Scientist: The target is a DUF2116 family Zn-ribbon domain-containing protein from Flavobacteriales: MEQLNCKNCNEPLSGRVDKRFCDDHCRNAYHNDSRRARSAQKRTVQVHLSRNYRILSALRARGVREVHEEYLRGQGFDDRFCTERSQENTTIVFDLMLERRDNFSFRLLGRQN
The starting design is an antibody Fv: VH: QVQLQQSGAELVRPGTSVKISCKASGYTFTRYNMGWVKQRPGHGLEWIGDIDPKNGETNYNEKFKGKATLTADTSSSTAYMQLSSLTSEDSAVYFCATLGLGKNYWGQGTTLTVSS VL: DIQMTQSSSSFSVSLGDRTTITCKASEDILVFIAWFQQKPGNAPRLLISGVSSLHTGVPSRFSGSGSGKDYTLSITSLQTEDVATYYCQQLLSSPLTFGGGTKLEIK

Here is the predicted structure of the unmutated complex.
Amino acid sequence: MEQLNCKNCNEPLSGRVDKRFCDDHCRNAYHNDSRRARSAQKRTVQVHLSRNYRILSALRARGVREVHEEYLRGQGFDDRFCTERSQENTTIVFDLMLERRDNFSFRLLGRQN
Amino acid sequence: QVQLQQSGAELVRPGTSVKISCKASGYTFTRYNMGWVKQRPGHGLEWIGDIDPKNGETNYNEKFKGKATLTADTSSSTAYMQLSSLTSEDSAVYFCATLGLGKNYWGQGTTLTVSS
Amino acid sequence: DIQMTQSSSSFSVSLGDRTTITCKASEDILVFIAWFQQKPGNAPRLLISGVSSLHTGVPSRFSGSGSGKDYTLSITSLQTEDVATYYCQQLLSSPLTFGGGTKLEIK
Repeated sequence: MEQLNCKNCNEPLSGRVDKRFCDDHCRNAYHNDSRRARSAQKRTVQVHLSRNYRILSALRARGVREVHEEYLRGQGFDDRFCTERSQENTTIVFDLMLERRDNFSFRLLGRQN
Repeated sequence: QVQLQQSGAELVRPGTSVKISCKASGYTFTRYNMGWVKQRPGHGLEWIGDIDPKNGETNYNEKFKGKATLTADTSSSTAYMQLSSLTSEDSAVYFCATLGLGKNYWGQGTTLTVSS
Repeated sequence: DIQMTQSSSSFSVSLGDRTTITCKASEDILVFIAWFQQKPGNAPRLLISGVSSLHTGVPSRFSGSGSGKDYTLSITSLQTEDVATYYCQQLLSSPLTFGGGTKLEIK
């Protein structure tokens, strides 16, 4: 038989062939660590989305109609994090739309149905 | 080949109005706002305003409100600026341009002379 | 209104030298700036959009820098075709004001 190891502590297991953990302590620790890892991954995406939204919202509040790529890059805008991408040239972050107009510039719009 | 072709030079009397045209070709007219710029000798460049050709929305320099009226005709791909109640201070070269942070096309300029 | 001040109205510069043209905004323009070149009888020509993004066809001897209220246009190895008037423009808020211009002349 192949040796089965505890999913949490990696120590060899004995007993049932379907055993996955040494005891309740190891099972609970494993599930807590897994939940923490998934939450960390989610928080990373949320941080980037929030930053992107804050950047675009501030420009919209100022009445800015067109924004240069240099400004977005300087603020840490990361176009990989969006809620929707309708076309290669358009990034949507919640209710705001960033549409590329040319090499360096984007039009900033409110989302339309 | 992108081109902004402006109407020809104008010589007019004070108190009258003039309408300068700017015909666009070689790009999608509704993609960019059309701006207008005044240049007098020794006074540099002055932004007058711009118009969104898609919906007719305008933004004016407060200095030119009441003086300049911007319109656009999408069917002819032509933007217009009307200058009213002309005085000698309105004598200048006027440019249309797709002003902004990216694409930048300029008309050749229209010389306006207001003379009694 | 945001005022754009180009403190020098003209410079005389030797061929091959480096020169800088400065532009000061009355308030932070968040790098929303552009630089134009104009020769007599011609429309202005965009050189740099934003702080440092060279427009297509503009020679690499042109460069830009700045932040906040203070911006510069630099020309290295000045050439005869660089004789012109140079304008900055702020693009953050209406009215989209230009600087007063800086005329560049050869000694």
How does it sit?

Colleague: All structures and outcomes here are computed, not measured in an assay. Numbering runs sequentially along each chain; H: and L: mark the binder's heavy and light chains, and unprefixed residues are the target's.

H:L101 in CDR-H3 lies across the strand residues E66, V67, H68 and S105. L:F32 rests against L59, V64, V67 and Y71, while the stretch from L:S49 to L:S53 hydrogen-bonds to H68 and E70. H:D50 and H:D52 form salt bridges with R65 and R107, respectively.

Scientist: Do H:R31K and L:L92A together improve the fit?

Colleague: Yes, predicted binding improves, and this mutant becomes the template, the design that further changes build on. In CDR-H1, H:R31 bonds to the backbone of R100 and R101 but holds its positive charge close to that of R101. Lysine keeps a bond to the R101 backbone without that close approach, which may ease repulsion. In CDR-L3, the leucine grazes R62 and V64, the alanine only V64. Elsewhere, the L:D28 backbone gains a bond to R62, and L:F32 reaches H68. Neither change can be credited alone.

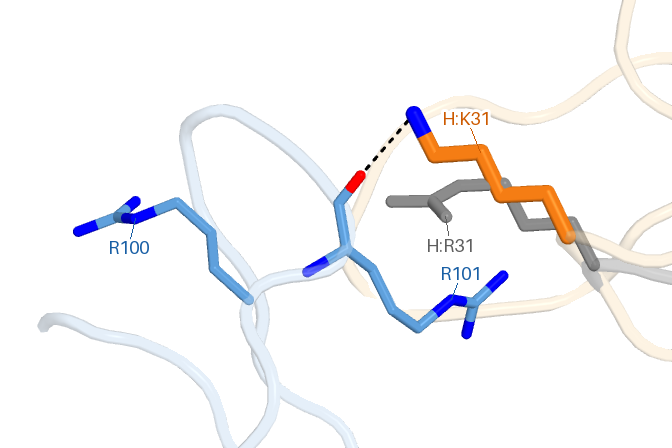
H:R31K beside target R100 and R101, with the old side chain gray, the new one orange and target residues blue. These views use one predicted model apiece and draw its polar contacts as dashes; a bond that most other predictions lack is treated as absent in the text.

Scientist: What would you expect from L:D28Y with L:S49R?

Colleague: Expect much weaker binding, so the template stays. L:D28 in CDR-L1 bonds to R62 through its backbone, and the framework residue L:S49 bonds to H68 through both backbone and hydroxyl. The mutant has no reliable placement on the target. Arginine may be too long for the serine's space, but the tyrosine could also contribute.

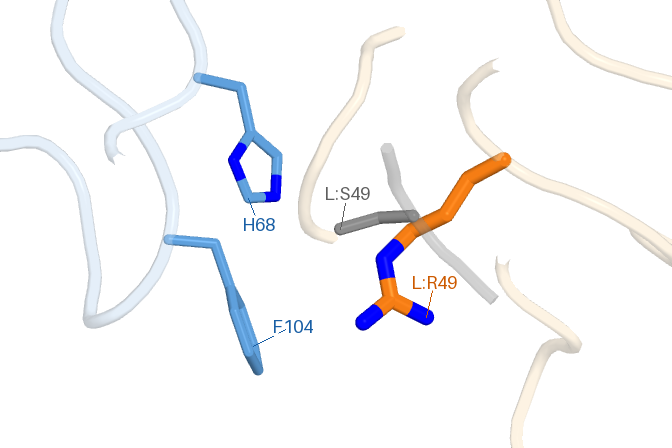
L:S49R with target H68 and F104.

Scientist: For H:Y32Q, which way does binding move?

Colleague: Sharply downward, in the prediction. In the template, this CDR-H1 tyrosine lies against R101, which glutamine hardly reaches. The bonds from L:S49 to H68 and from L:V51 to E70 also disappear. An aromatic ring offers arginine a broad face to rest on, and that support may help position the whole Fv.

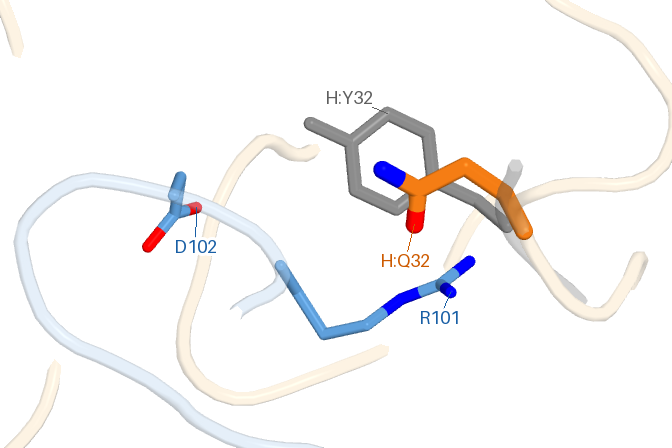
H:Y32Q with target R101 and D102.

Scientist: Does a mutant with L:V51I and L:S94K bind more tightly or more loosely than the template?

Colleague: Far more loosely, as modelled. The backbone of L:V51 in CDR-L2 bonds to E70, and L:S94 in CDR-L3 just brushes R65. With both changed, no dependable binding arrangement emerges. Isoleucine might crowd its loop, or lysine might repel R65, but the effects can't be separated.

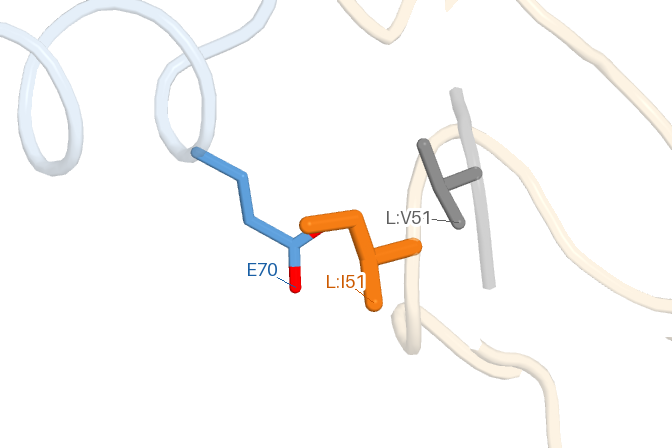
L:V51I with target E70.

Scientist: How would binding shift with L:F32I?

Colleague: It is predicted to weaken. This CDR-L1 phenylalanine touches L59, V64, V67, H68 and Y71, whereas isoleucine keeps only V64. H:L101 also loses contact with V67. New backbone bonds from H:K31 to R101 and from L:G50 to H68 apparently fail to make up for the poorer coverage of this largely hydrophobic patch.

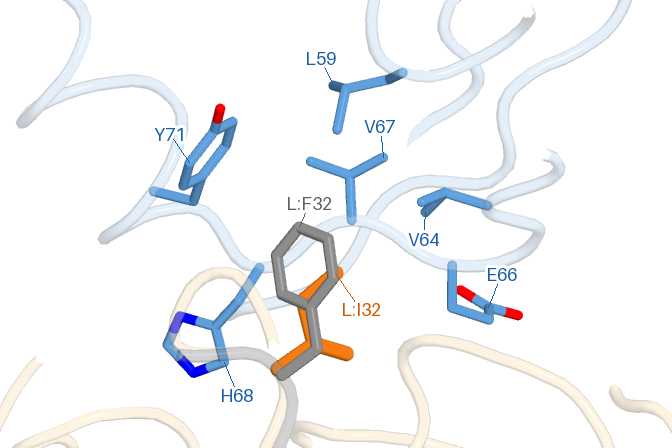
L:F32I with target L59, V64, E66, V67, H68 and Y71.

Scientist: In which direction do H:Y32K and H:N59R push binding?

Colleague: Steeply downward, by the computation. Lysine trades the tyrosine's contact with R101 for a salt bridge to D102. In CDR-H2, H:N59 rests against R65, and arginine there puts two positive charges side by side. R65 loses its bridge to H:D50 and pairs with H:E57 instead. The missing ring, the repulsion or both may be responsible; new salt bridges don't guarantee a better interface.

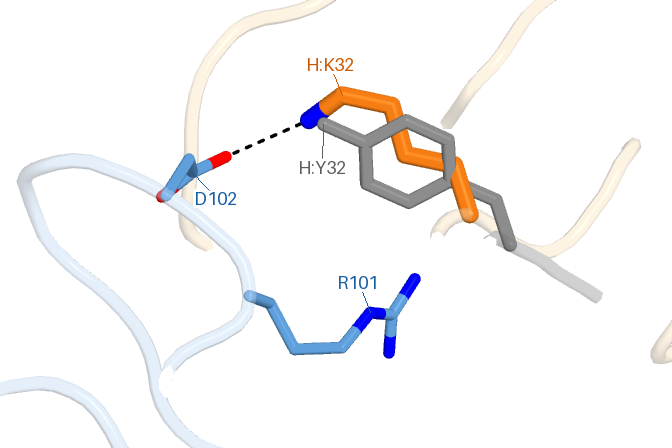
H:Y32K with target R101 and D102.

Scientist: Does L:S49L alone improve complementarity?

Colleague: No, predicted binding is much worse. Leucine lacks the hydroxyl that bonds to H68, and the mutant can't be placed with confidence. Together with the mutant carrying arginine here, this suggests a need for a small polar residue, although lost bonding and added bulk are hard to tell apart.

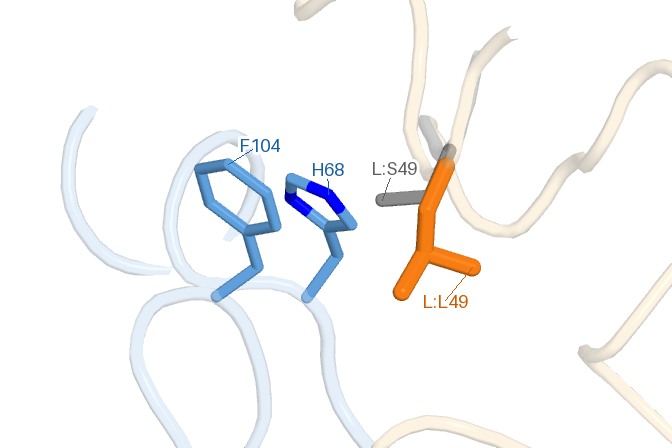
L:S49L laid onto the earlier design's pose, with target H68 and F104.

Scientist: What should I expect from L:D28S?

Colleague: Expect weaker binding. Serine keeps the aspartate's backbone bond to R62, so the contacts don't explain the drop. Possibly the negative charge helps from a distance on this arginine-rich surface.

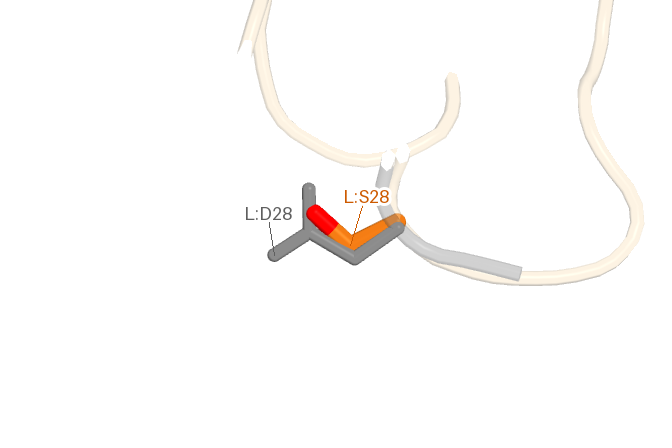
L:D28S, with no target residue near enough to be drawn.

Scientist: Which way does binding go with L:S53F?

Colleague: Downward: computed binding deteriorates greatly. This CDR-L2 serine bonds to E70 through both backbone and hydroxyl while sitting against F104. With phenylalanine, no trustworthy complex emerges. The ring can't replace a hydroxyl's bond to a carboxylate, and it may be too large to fit beside F104.

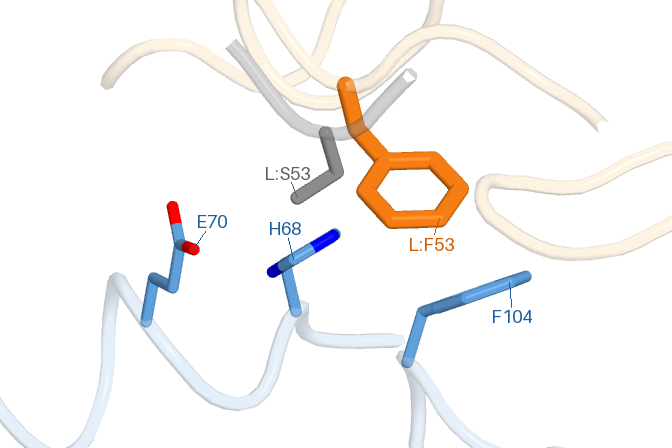
L:S53F with target H68, E70 and F104.

Scientist: Is H:D52W tighter or looser than the template?

Colleague: Much looser, according to the prediction. Tryptophan lies against R107 and L109, but it gives up this CDR-H2 aspartate's salt bridge to R107. Across the interface, L:S49 lets go of H68 and L:V51 of E70. The added surface seems a poor exchange for the charge pair, and its bulk may shift the Fv.

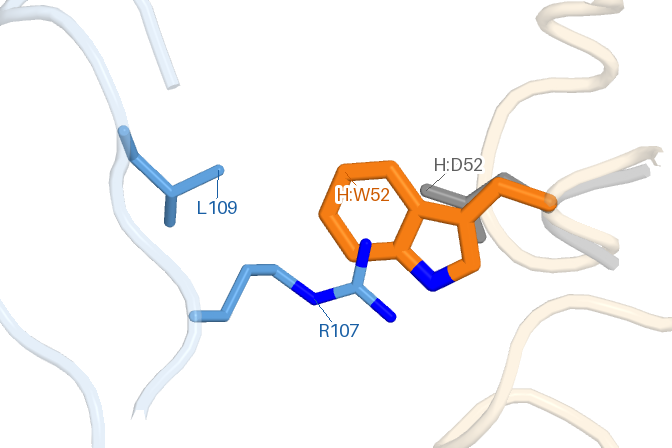
H:D52W with target R107 and L109.

Scientist: How would binding shift if the binder took on H:G102V?

Colleague: It would be expected to weaken severely. This CDR-H3 glycine only skims E66, D102 and S105, yet with valine the model finds no convincing way to seat the binder. Slight contact needn't mean spare room: the loop may depend on glycine's small size or its unusual backbone freedom.

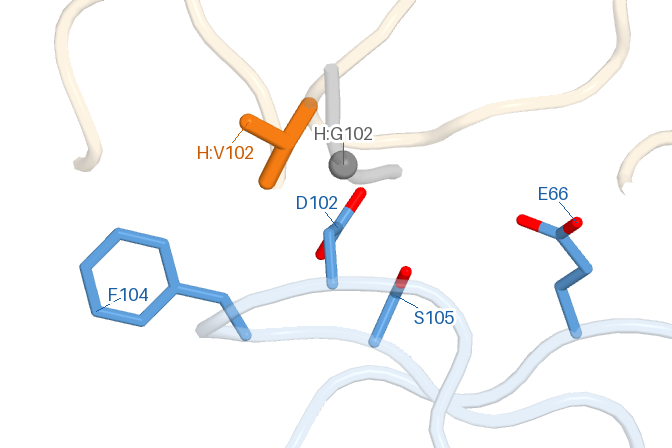
H:G102V with target E66, D102, F104 and S105.

Scientist: In which direction does L:F32L push binding?

Colleague: Upward, in the prediction, so it joins H:R31K and L:L92A in the template. Leucine gives up the ring's contacts with L59 and Y71 but keeps V64, V67 and H68. Elsewhere, H:Y32 gains a hydrogen bond to D102, and L:E27 a salt bridge to R62. Isoleucine is the same size yet misses V67 and H68, so shape probably matters: leucine branches farther from the backbone, which may help it reach the strand.

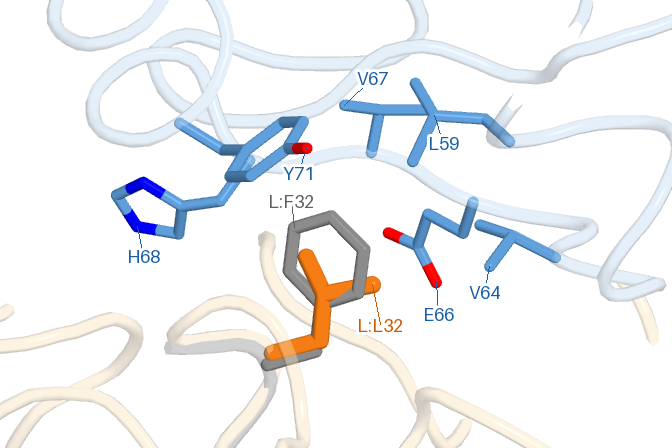
L:F32L with target L59, V64, E66, V67, H68 and Y71.

Scientist: Does H:L101F improve the fit of that template?

Colleague: Yes, modelled binding improves, and this mutant becomes the template. The leucine there touches E66, V67 and H68; phenylalanine covers those and adds F104 and S105, while its backbone bond moves from E66 to S105. H:K31 also gains a bond to the R101 backbone, L:V31 meets E70, and the L:G50 backbone bonds to H68. The broader ring plausibly spans the two strands better.

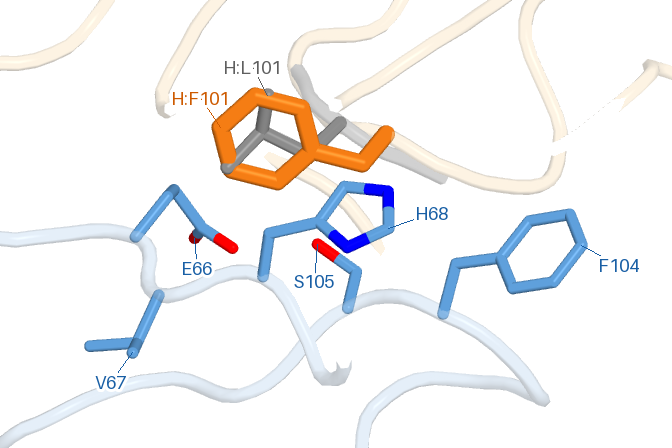
H:L101F with target E66, V67, H68, F104 and S105.

Scientist: What would you expect from H:G102A?

Colleague: Expect weaker binding. The glycine now skims D102, F104 and S105. Alanine makes fuller contact with D102, but neighbouring H:F101 loses its backbone bond to S105. Even a methyl group seems to disturb the loop, in keeping with the valine result.

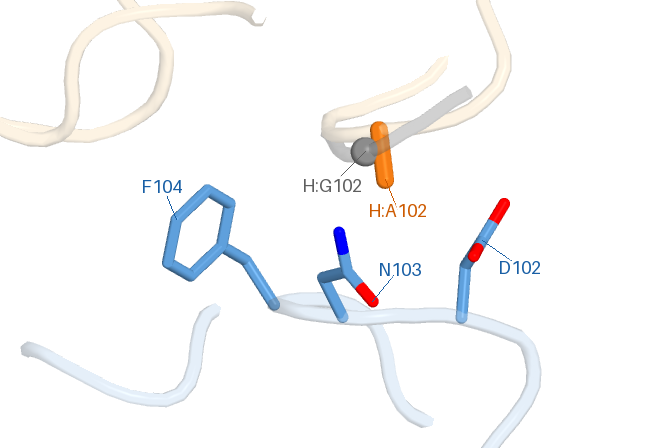
H:G102A with target D102, N103 and F104.

Scientist: For L:G50N, which way does binding move?

Colleague: Far downward, as computed. This CDR-L2 glycine bonds to H68 through its backbone, and the asparagine mutant has no credible bound position. A side chain here may crowd the target or reshape the stretch that holds H68 and E70.

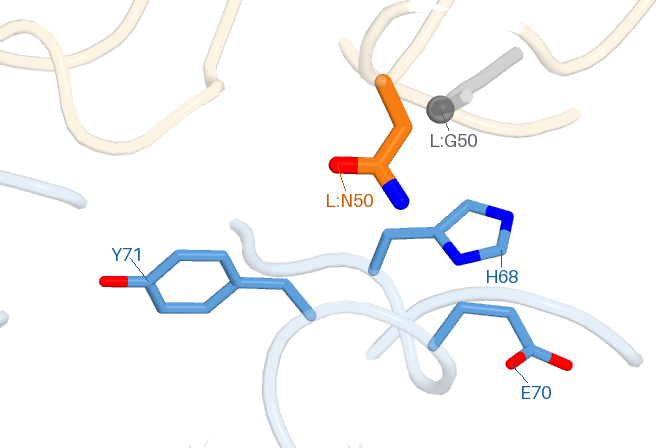
L:G50N with target H68, E70 and Y71.

Scientist: Which design is best overall?

Colleague: The one carrying H:R31K, H:L101F, L:F32L and L:L92A. It is predicted to bind far better than the start, with a confidently modelled interface: VH: QVQLQQSGAELVRPGTSVKISCKASGYTFTKYNMGWVKQRPGHGLEWIGDIDPKNGETNYNEKFKGKATLTADTSSSTAYMQLSSLTSEDSAVYFCATLGFGKNYWGQGTTLTVSS VL: DIQMTQSSSSFSVSLGDRTTITCKASEDILVLIAWFQQKPGNAPRLLISGVSSLHTGVPSRFSGSGSGKDYTLSITSLQTEDVATYYCQQLASSPLTFGGGTKLEIK

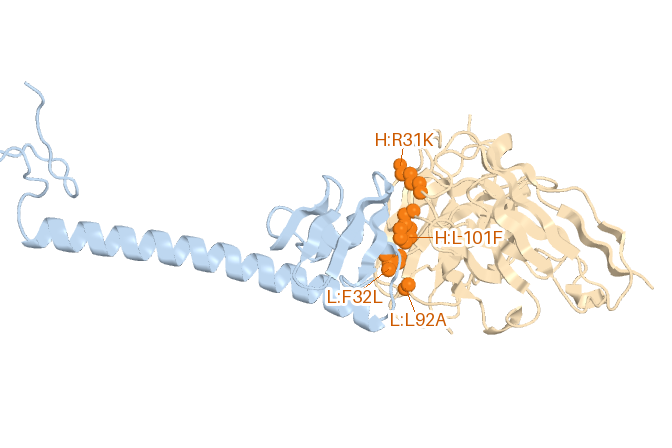
The whole final complex, with the target pale blue, the binder pale orange and side chains that differ from the start as orange spheres.

Scientist: What does this target want from a binder?

Colleague: The predictions favor well-shaped hydrophobic side chains over V67 and H68: phenylalanine at H:101, extending to F104 and S105, and leucine at L:32, ahead of phenylalanine and then isoleucine. Beside them, they favor small hydrogen-bonding residues facing H68 and E70, with serine at L:49 and L:53 and glycine at L:50. H:102 also does best as glycine.

The target's arginines are met by acids: H:D50 at R65, H:D52 at R107 and L:E27 at R62. Of these, only H:D52 is probed by a change. The predictions also prefer aspartate at L:28 and tyrosine at H:32 against R101, while H:K31 and L:A92 are supported only as a pair. They argue against bulk at those serines and glycines, against giving up the H:Y32 ring or the H:D52 salt bridge and, less certainly, against placing positive charge beside R65.